Side-chain swaps in a nanobody against VP5

The target is VP5: MNVFVYSMRDIKSDFMAPTYSSNDAVAMRNFESAIEQSHDVLFTHRSDFQLFRIGSFDTDTGVLTPEKLPVLIKDGKDVVG

The starting nanobody, numbered sequentially along its chain: EVQLVESGGGLVQAGGSLRLFCAASGFDVSDYSMAWLRQAPGKRREWVALINRAGGTYYAKSVKDRFTISRDNAKNTVSLQMNSLKPEDTAIYFCAKADFVGFLFSYSWGQGTQVTVSS

The predicted pose of the binder on its target:
Amino acid sequence: MNVFVYSMRDIKSDFMAPTYSSNDAVAMRNFESAIEQSHDVLFTHRSDFQLFRIGSFDTDTGVLTPEKLPVLIKDGKDVVG
Amino acid sequence: EVQLVESGGGLVQAGGSLRLFCAASGFDVSDYSMAWLRQAPGKRREWVALINRAGGTYYAKSVKDRFTISRDNAKNTVSLQMNSLKPEDTAIYFCAKADFVGFLFSYSWGQGTQVTVSS
Repeated sequence: MNVFVYSMRDIKSDFMAPTYSSNDAVAMRNFESAIEQSHDVLFTHRSDFQLFRIGSFDTDTGVLTPEKLPVLIKDGKDVVG
Repeated sequence: EVQLVESGGGLVQAGGSLRLFCAASGFDVSDYSMAWLRQAPGKRREWVALINRAGGTYYAKSVKDRFTISRDNAKNTVSLQMNSLKPEDTAIYFCAKADFVGFLFSYSWGQGTQVTVSS
């Protein structure tokens, strides 16, 4: 079974500590909720943060497989609320 | 053990300036986003400024162009230069180490330093 690996990118810096989600839709929802509920730089400067899928993790084998290139899932500029 | 010790607070007249200092131990300030938070009487703690690992800086709208966050990796310190101070800047200021977990910053802060701006 695969879970997917996501990282939020700060466009003025780097990719931040990754996390796992079952799919892109769940990751996107969590990213949007994090921005909307934050009371810090994520809320006020959301256009500087982007959500990428960077790989997959096979829970049966323990194998981590990177994407060839990070895949943009959601741009923080498109998060309303 | 992670420790953050803030200093440089005090009483200042409106329009004046202060520089806050934060000495970090138990971790390298270069490895984390570092932030300043503040808590005014009767209000929730709010984010003021953040410096990311690459040195990029972000500021809350209320302090932008008046405050400057900086980091000295060799001394393992973070500073906040506060100019054009206003009475509404009166608060306890906290230096914070920002861990990124599950798409959110999780802050660990020190005991804080009091800044009082008189009108």

All structures and binding effects described here are computed rather than measured.

(1) The first mutant carries Asn52→Tyr in the binder's CDR2, where the asparagine hydrogen-bonds to the target's Asp10 and rests against its Ser13. Predicted binding is greatly diminished. The mutant has no reliable modelled pose, so its contacts are unknown, but an aromatic ring is probably too bulky to reproduce the small amide's polar fit.

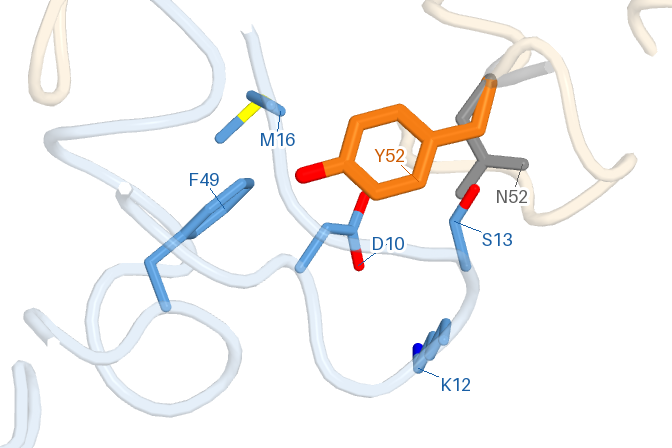
Asn52→Tyr laid onto the earlier design's pose, with the old side chain in gray, the new one in orange and target residues Asp10, Lys12, Ser13, Met16 and Phe49 in blue. In every panel, a dashed line is a polar contact in that particular model; a bond that most other predictions lack is treated as absent in the text.

(2) Phe105→Val replaces a CDR3 ring that lies against the target's Met16, Val41 and Leu42. The swap makes computed binding much weaker than that of the starting design. No trustworthy complex emerges, and valine may simply be too short to cover this hydrophobic patch.

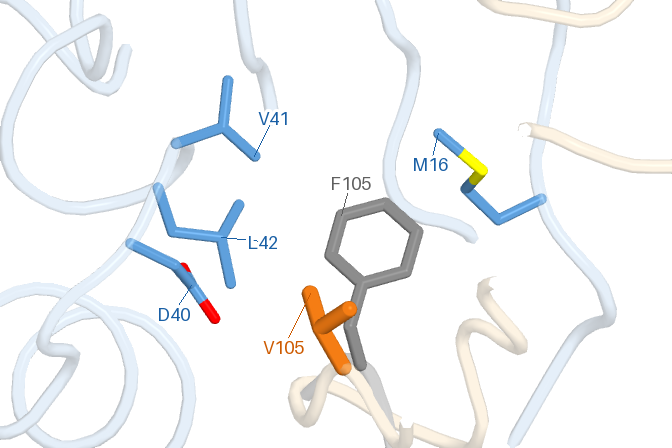
Phe105→Val, with target residues Met16, Asp40, Val41 and Leu42.

(3) Gly56→Ser adds a side chain at a CDR2 position that has no consistent contact with VP5. Grafting it onto the starting design improves the predicted grip. The serine leans on the target's Lys12 and hydrogen-bonds to that residue's backbone, so the gain plausibly comes from extending the interface onto the lysine. The swap is carried forward.

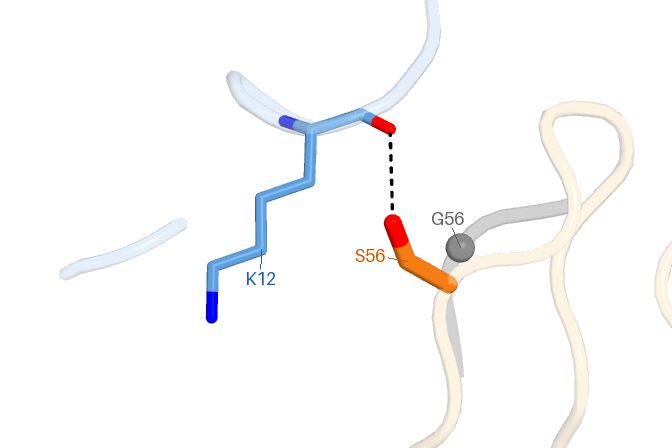
Gly56→Ser beside the target's Lys12.

(4) Ser56→Ile exchanges that serine, with its packing and hydrogen bond at the target's Lys12, for a branched hydrocarbon. Once it is introduced, the binder is predicted to be neither tighter nor weaker than the best design so far. Isoleucine keeps the packing without the bond, which suggests that the bond is dispensable. Elsewhere, the binder's Asn52 trades packing on target Ser13 for a hydrogen bond, while its Ala54 and Phe105 ease off target Ser13 and Met16, respectively. Serine stays.

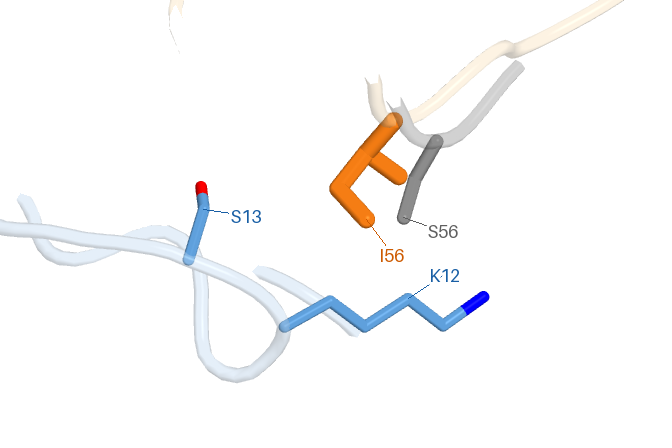
Ser56→Ile, with target residues Lys12 and Ser13.

(5) Ala54→Ser adds a hydroxyl to a CDR2 methyl group that sits against the target's Ser13. In this mutant, modelled binding is sharply diminished. The binder cannot be placed with confidence, so the cause is uncertain, though the site may have little room for more than a methyl.

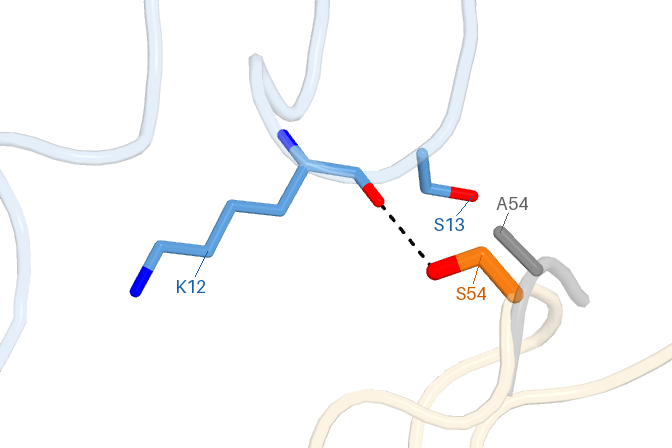
Ala54→Ser near the target's Lys12 and Ser13.

(6) Phe100→Val shrinks a CDR3 side chain that touches the target's Met8 and Met16. The swap makes predicted binding stronger. Valine keeps only the Met16 contact, and the binder's Phe105 now also reaches the target's Phe49. A smaller residue may let the loop settle and seat that ring more fully. Val100 joins Ser56 in the best design so far.

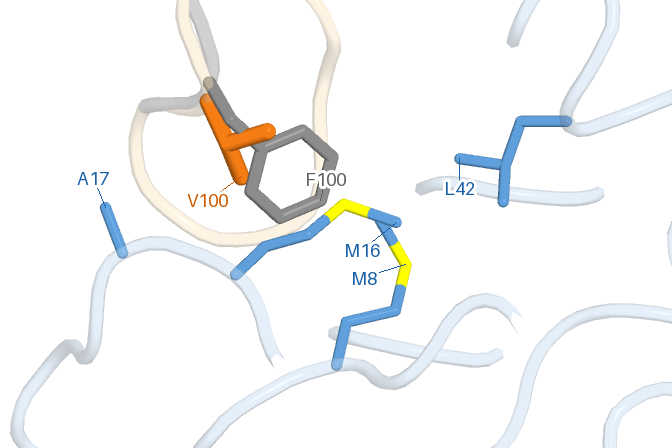
Phe100→Val, with target residues Met8, Met16, Ala17 and Leu42.

(7) Ser56→Glu puts a negative charge in place of the serine that touches the target's Lys12 and bonds to its backbone. Grafted onto the best design so far, it greatly loosens the computed grip. There is no dependable pose to inspect. Although a lysine is close, the surface facing CDR2 also carries the target's Asp10, Asp14 and Asp48, which may repel another carboxylate.

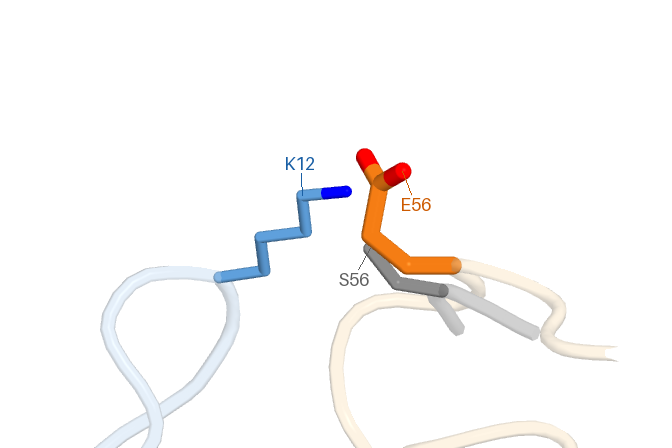
Ser56→Glu beside the target's Lys12.

(8) Gly102→Ile enlarges a CDR3 residue that only grazes the target's Thr19. With this swap, the nanobody is expected to be a weaker binder. Isoleucine merely brushes target Thr19 and Ala34, and the binder's Ser56 stops packing against target Lys12. The added bulk buys little contact and may restrict a loop shape that glycine allows.

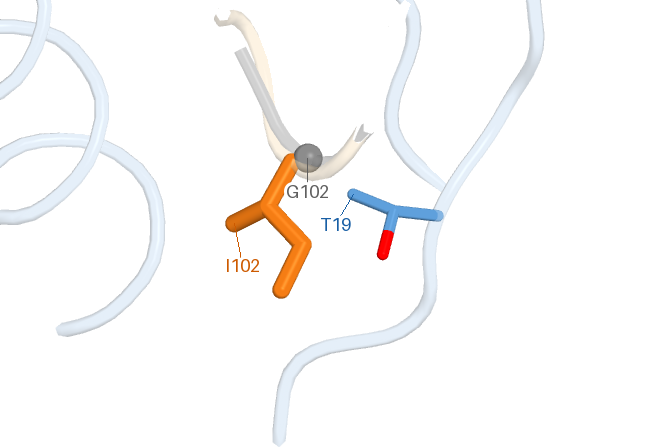
Gly102→Ile near the target's Thr19.

(9) Arg53→Ser removes a CDR2 arginine that lies against the target's Asp14 and forms a salt bridge with it. The mutant's predicted binding is diminished. Serine scarcely reaches target Ser13 and Asp14. The binder also loses the hydrogen bond from its Ala54 backbone to target Ser13, and the packing of its Tyr58 on target Asp10. The arginine probably both pairs with the acid and steadies the surrounding loop.

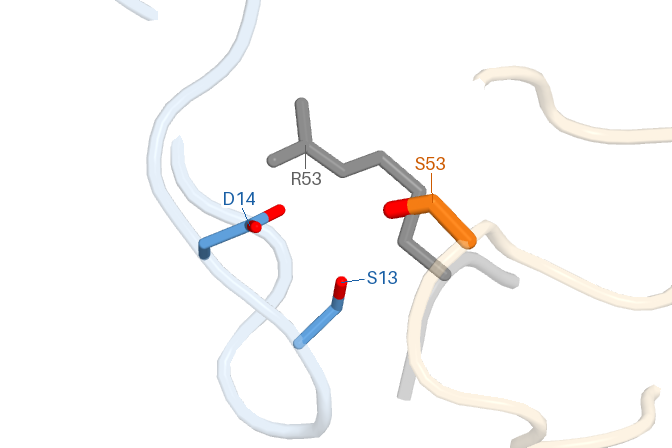
Arg53→Ser, with target residues Ser13 and Asp14.

(10) Phe103→Met alters a CDR3 residue nestled among the target's Tyr6, Met8, Thr19, Ala27, Asn30, Phe31 and Leu51. This makes modelled binding weaker. Methionine holds most of those contacts but loses Tyr6 and Met8, so a flexible chain seems to fill this largely hydrophobic pocket less completely than a phenyl ring.

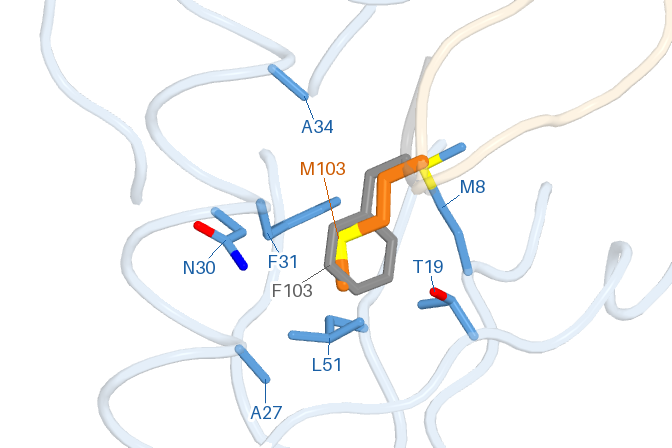
Phe103→Met among target residues Met8, Thr19, Ala27, Asn30, Phe31, Ala34 and Leu51.

(11) Phe103→Tyr adds a hydroxyl to the same ring, in the pocket that includes the target's Tyr6 and Met8. Placing it in the best design so far loosens the predicted grip. Tyrosine still meets target Thr19, Asn30, Phe31 and Leu51, but no longer Tyr6, Met8 or Ala27. The hydroxyl is probably hard to bury and displaces the ring. An added contact between the binder's framework Trp47 and target Thr44 does not make up the difference.

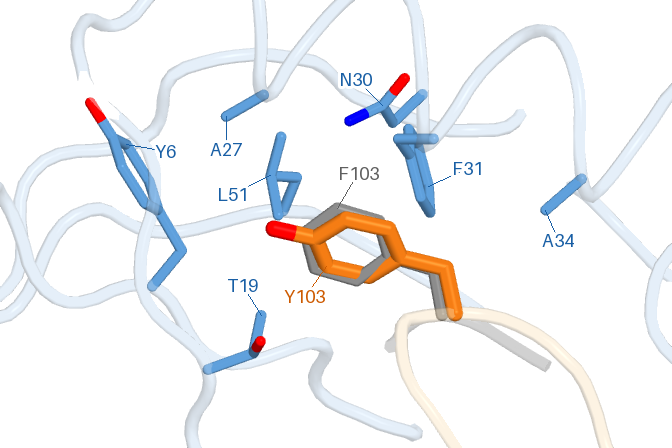
Phe103→Tyr among target residues Tyr6, Thr19, Ala27, Asn30, Phe31, Ala34 and Leu51.

(12) Asn52→Ser shortens the CDR2 residue that bonds to the target's Asp10 and rests on its Ser13. Once the swap is made, the nanobody becomes a far weaker binder in the model. Serine hydrogen-bonds to Ser13 and leaves Asp10 behind. Polarity alone appears insufficient here, and asparagine's particular reach to the acid probably matters.

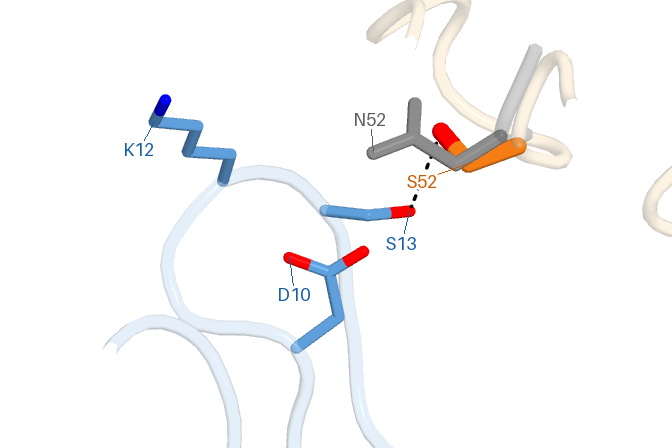
Asn52→Ser, with target residues Asp10, Lys12 and Ser13.

(13) Tyr107→His changes a CDR3 residue that hydrogen-bonds to the target's Asp40. Computed binding falls steeply in this mutant. Histidine makes only glancing contact with the aspartate, presumably because it is too short to put a donor where the tyrosine hydroxyl sits.

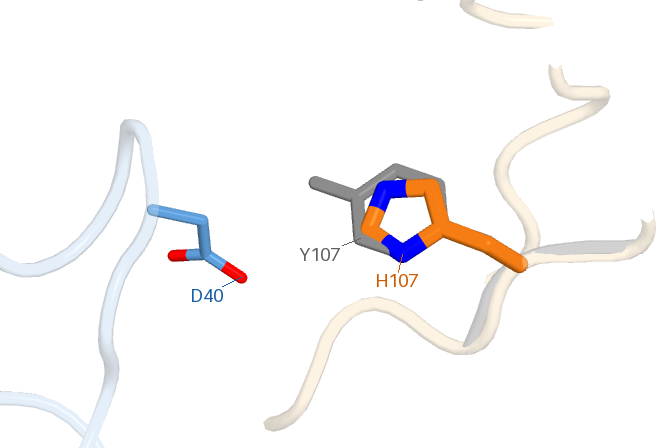
Tyr107→His beside the target's Asp40.

(14) Arg53→His substitutes an imidazole for the arginine that packs and pairs with the target's Asp14. It makes predicted binding much weaker. A hydrogen bond to Asp14 replaces the salt bridge. The binder's Asn52 switches from packing to hydrogen bonding at target Ser13, its Ala54 loses the backbone bond to that serine, and its Tyr58 no longer packs against target Asp10. Histidine, shorter and mostly uncharged, seems unable to anchor the loop as arginine does, though the contacts do not explain why it costs more than serine.

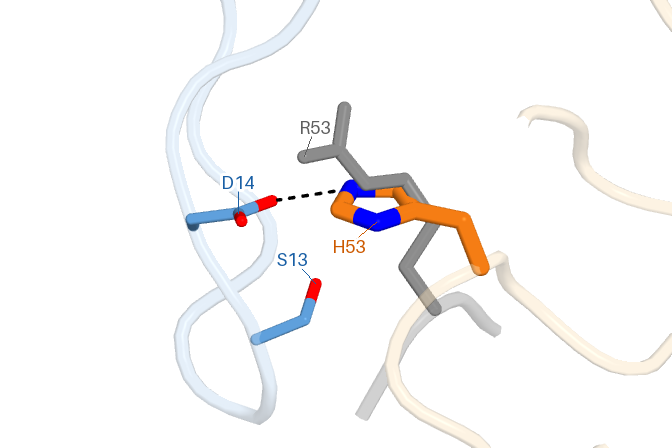
Arg53→His, with target residues Ser13 and Asp14.

(15) Ala54→Thr puts a branched side chain where alanine touches the target's Ser13 and bonds to it through its own backbone. Grafting it onto the best design so far severely loosens the modelled grip. Threonine still touches Ser13, but exchanges that bond for one to the backbone of target Lys12, and the binder's Ser56 loses its packing on the lysine. As with serine at position 54, a larger, polar group appears to disturb a close fit.

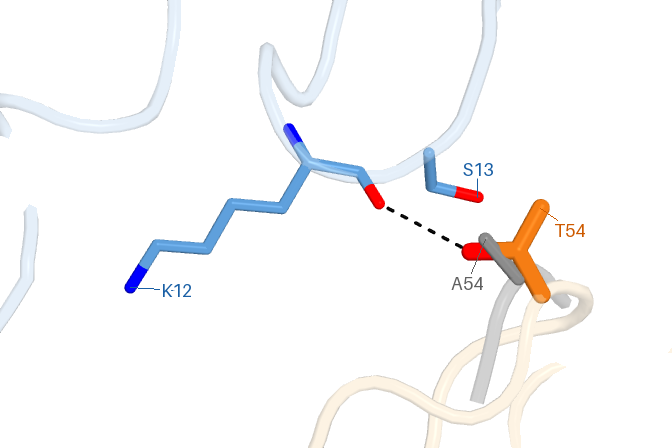
Ala54→Thr near the target's Lys12 and Ser13.

(16) Leu104→Ser makes a small polar residue of a CDR3 leucine that rests on the target's Ala34. Once it is introduced, the nanobody is predicted to be a tighter binder. Serine only skims target Ala34 and Leu42, so direct contacts do not account for the gain. It may suit a partly exposed site, or ease the fit of the flanking Phe103 and Phe105 in the binder. The swap is kept.

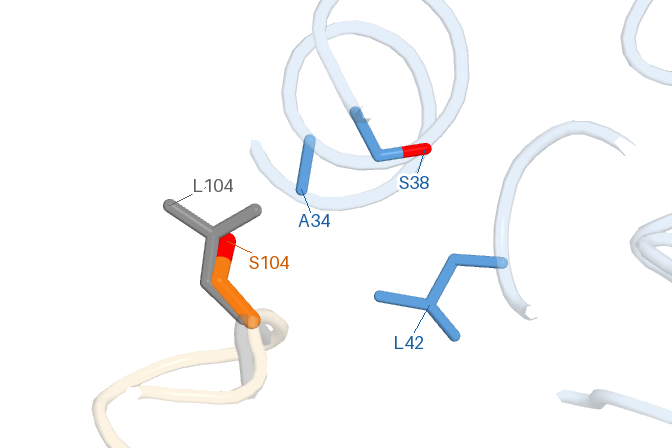
Leu104→Ser, with target residues Ala34, Ser38 and Leu42.

The best design overall is Gly56→Ser/Phe100→Val/Leu104→Ser. Its interface is modelled with confidence, and it is predicted to bind far better than the starting nanobody.

Its sequence is: EVQLVESGGGLVQAGGSLRLFCAASGFDVSDYSMAWLRQAPGKRREWVALINRAGSTYYAKSVKDRFTISRDNAKNTVSLQMNSLKPEDTAIYFCAKADVVGFSFSYSWGQGTQVTVSS

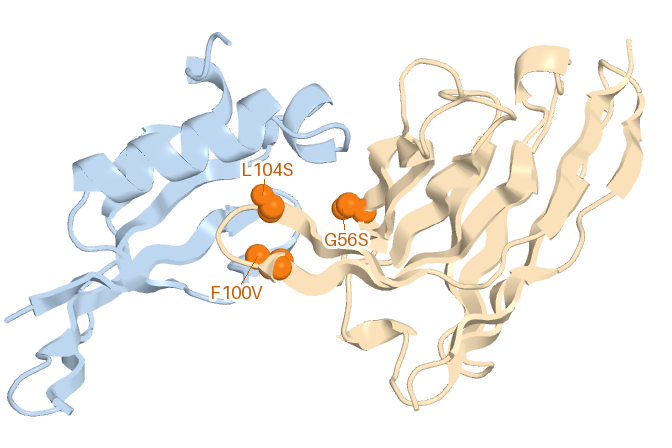
The whole final complex, with VP5 in pale blue, the binder in pale orange and the side chains that differ from the start as orange spheres.

Against VP5, the predictions favor a binder that pairs aromatic packing from CDR3 with closely fitted polar contacts from CDR2. In CDR3 they favor phenylalanine at 103 for the pocket around the target's Tyr6, Met8, Phe31 and Leu51, and another at 105 for its Met16, Val41, Leu42 and Phe49. Tyrosine at 107 supplies the reach to bond with target Asp40. Around these anchors, smaller residues fare better than the bulky alternatives tested: valine at 100, glycine at 102 and serine at 104.

In CDR2 the predictions favor asparagine at 52 for the target's Asp10, arginine at 53 for its Asp14 and alanine at 54 against its Ser13. Position 56 does best with an uncharged side chain resting on target Lys12, with serine and isoleucine about equal. The binder's Trp47 and Tyr58 also line the interface, but no mutant tests their importance. The changes to avoid, on these predictions, are shortening the side chains that reach the target's aspartates, enlarging positions 52, 54 or 102, placing an acid at 56, and giving up either anchoring phenyl ring, even for tyrosine at 103.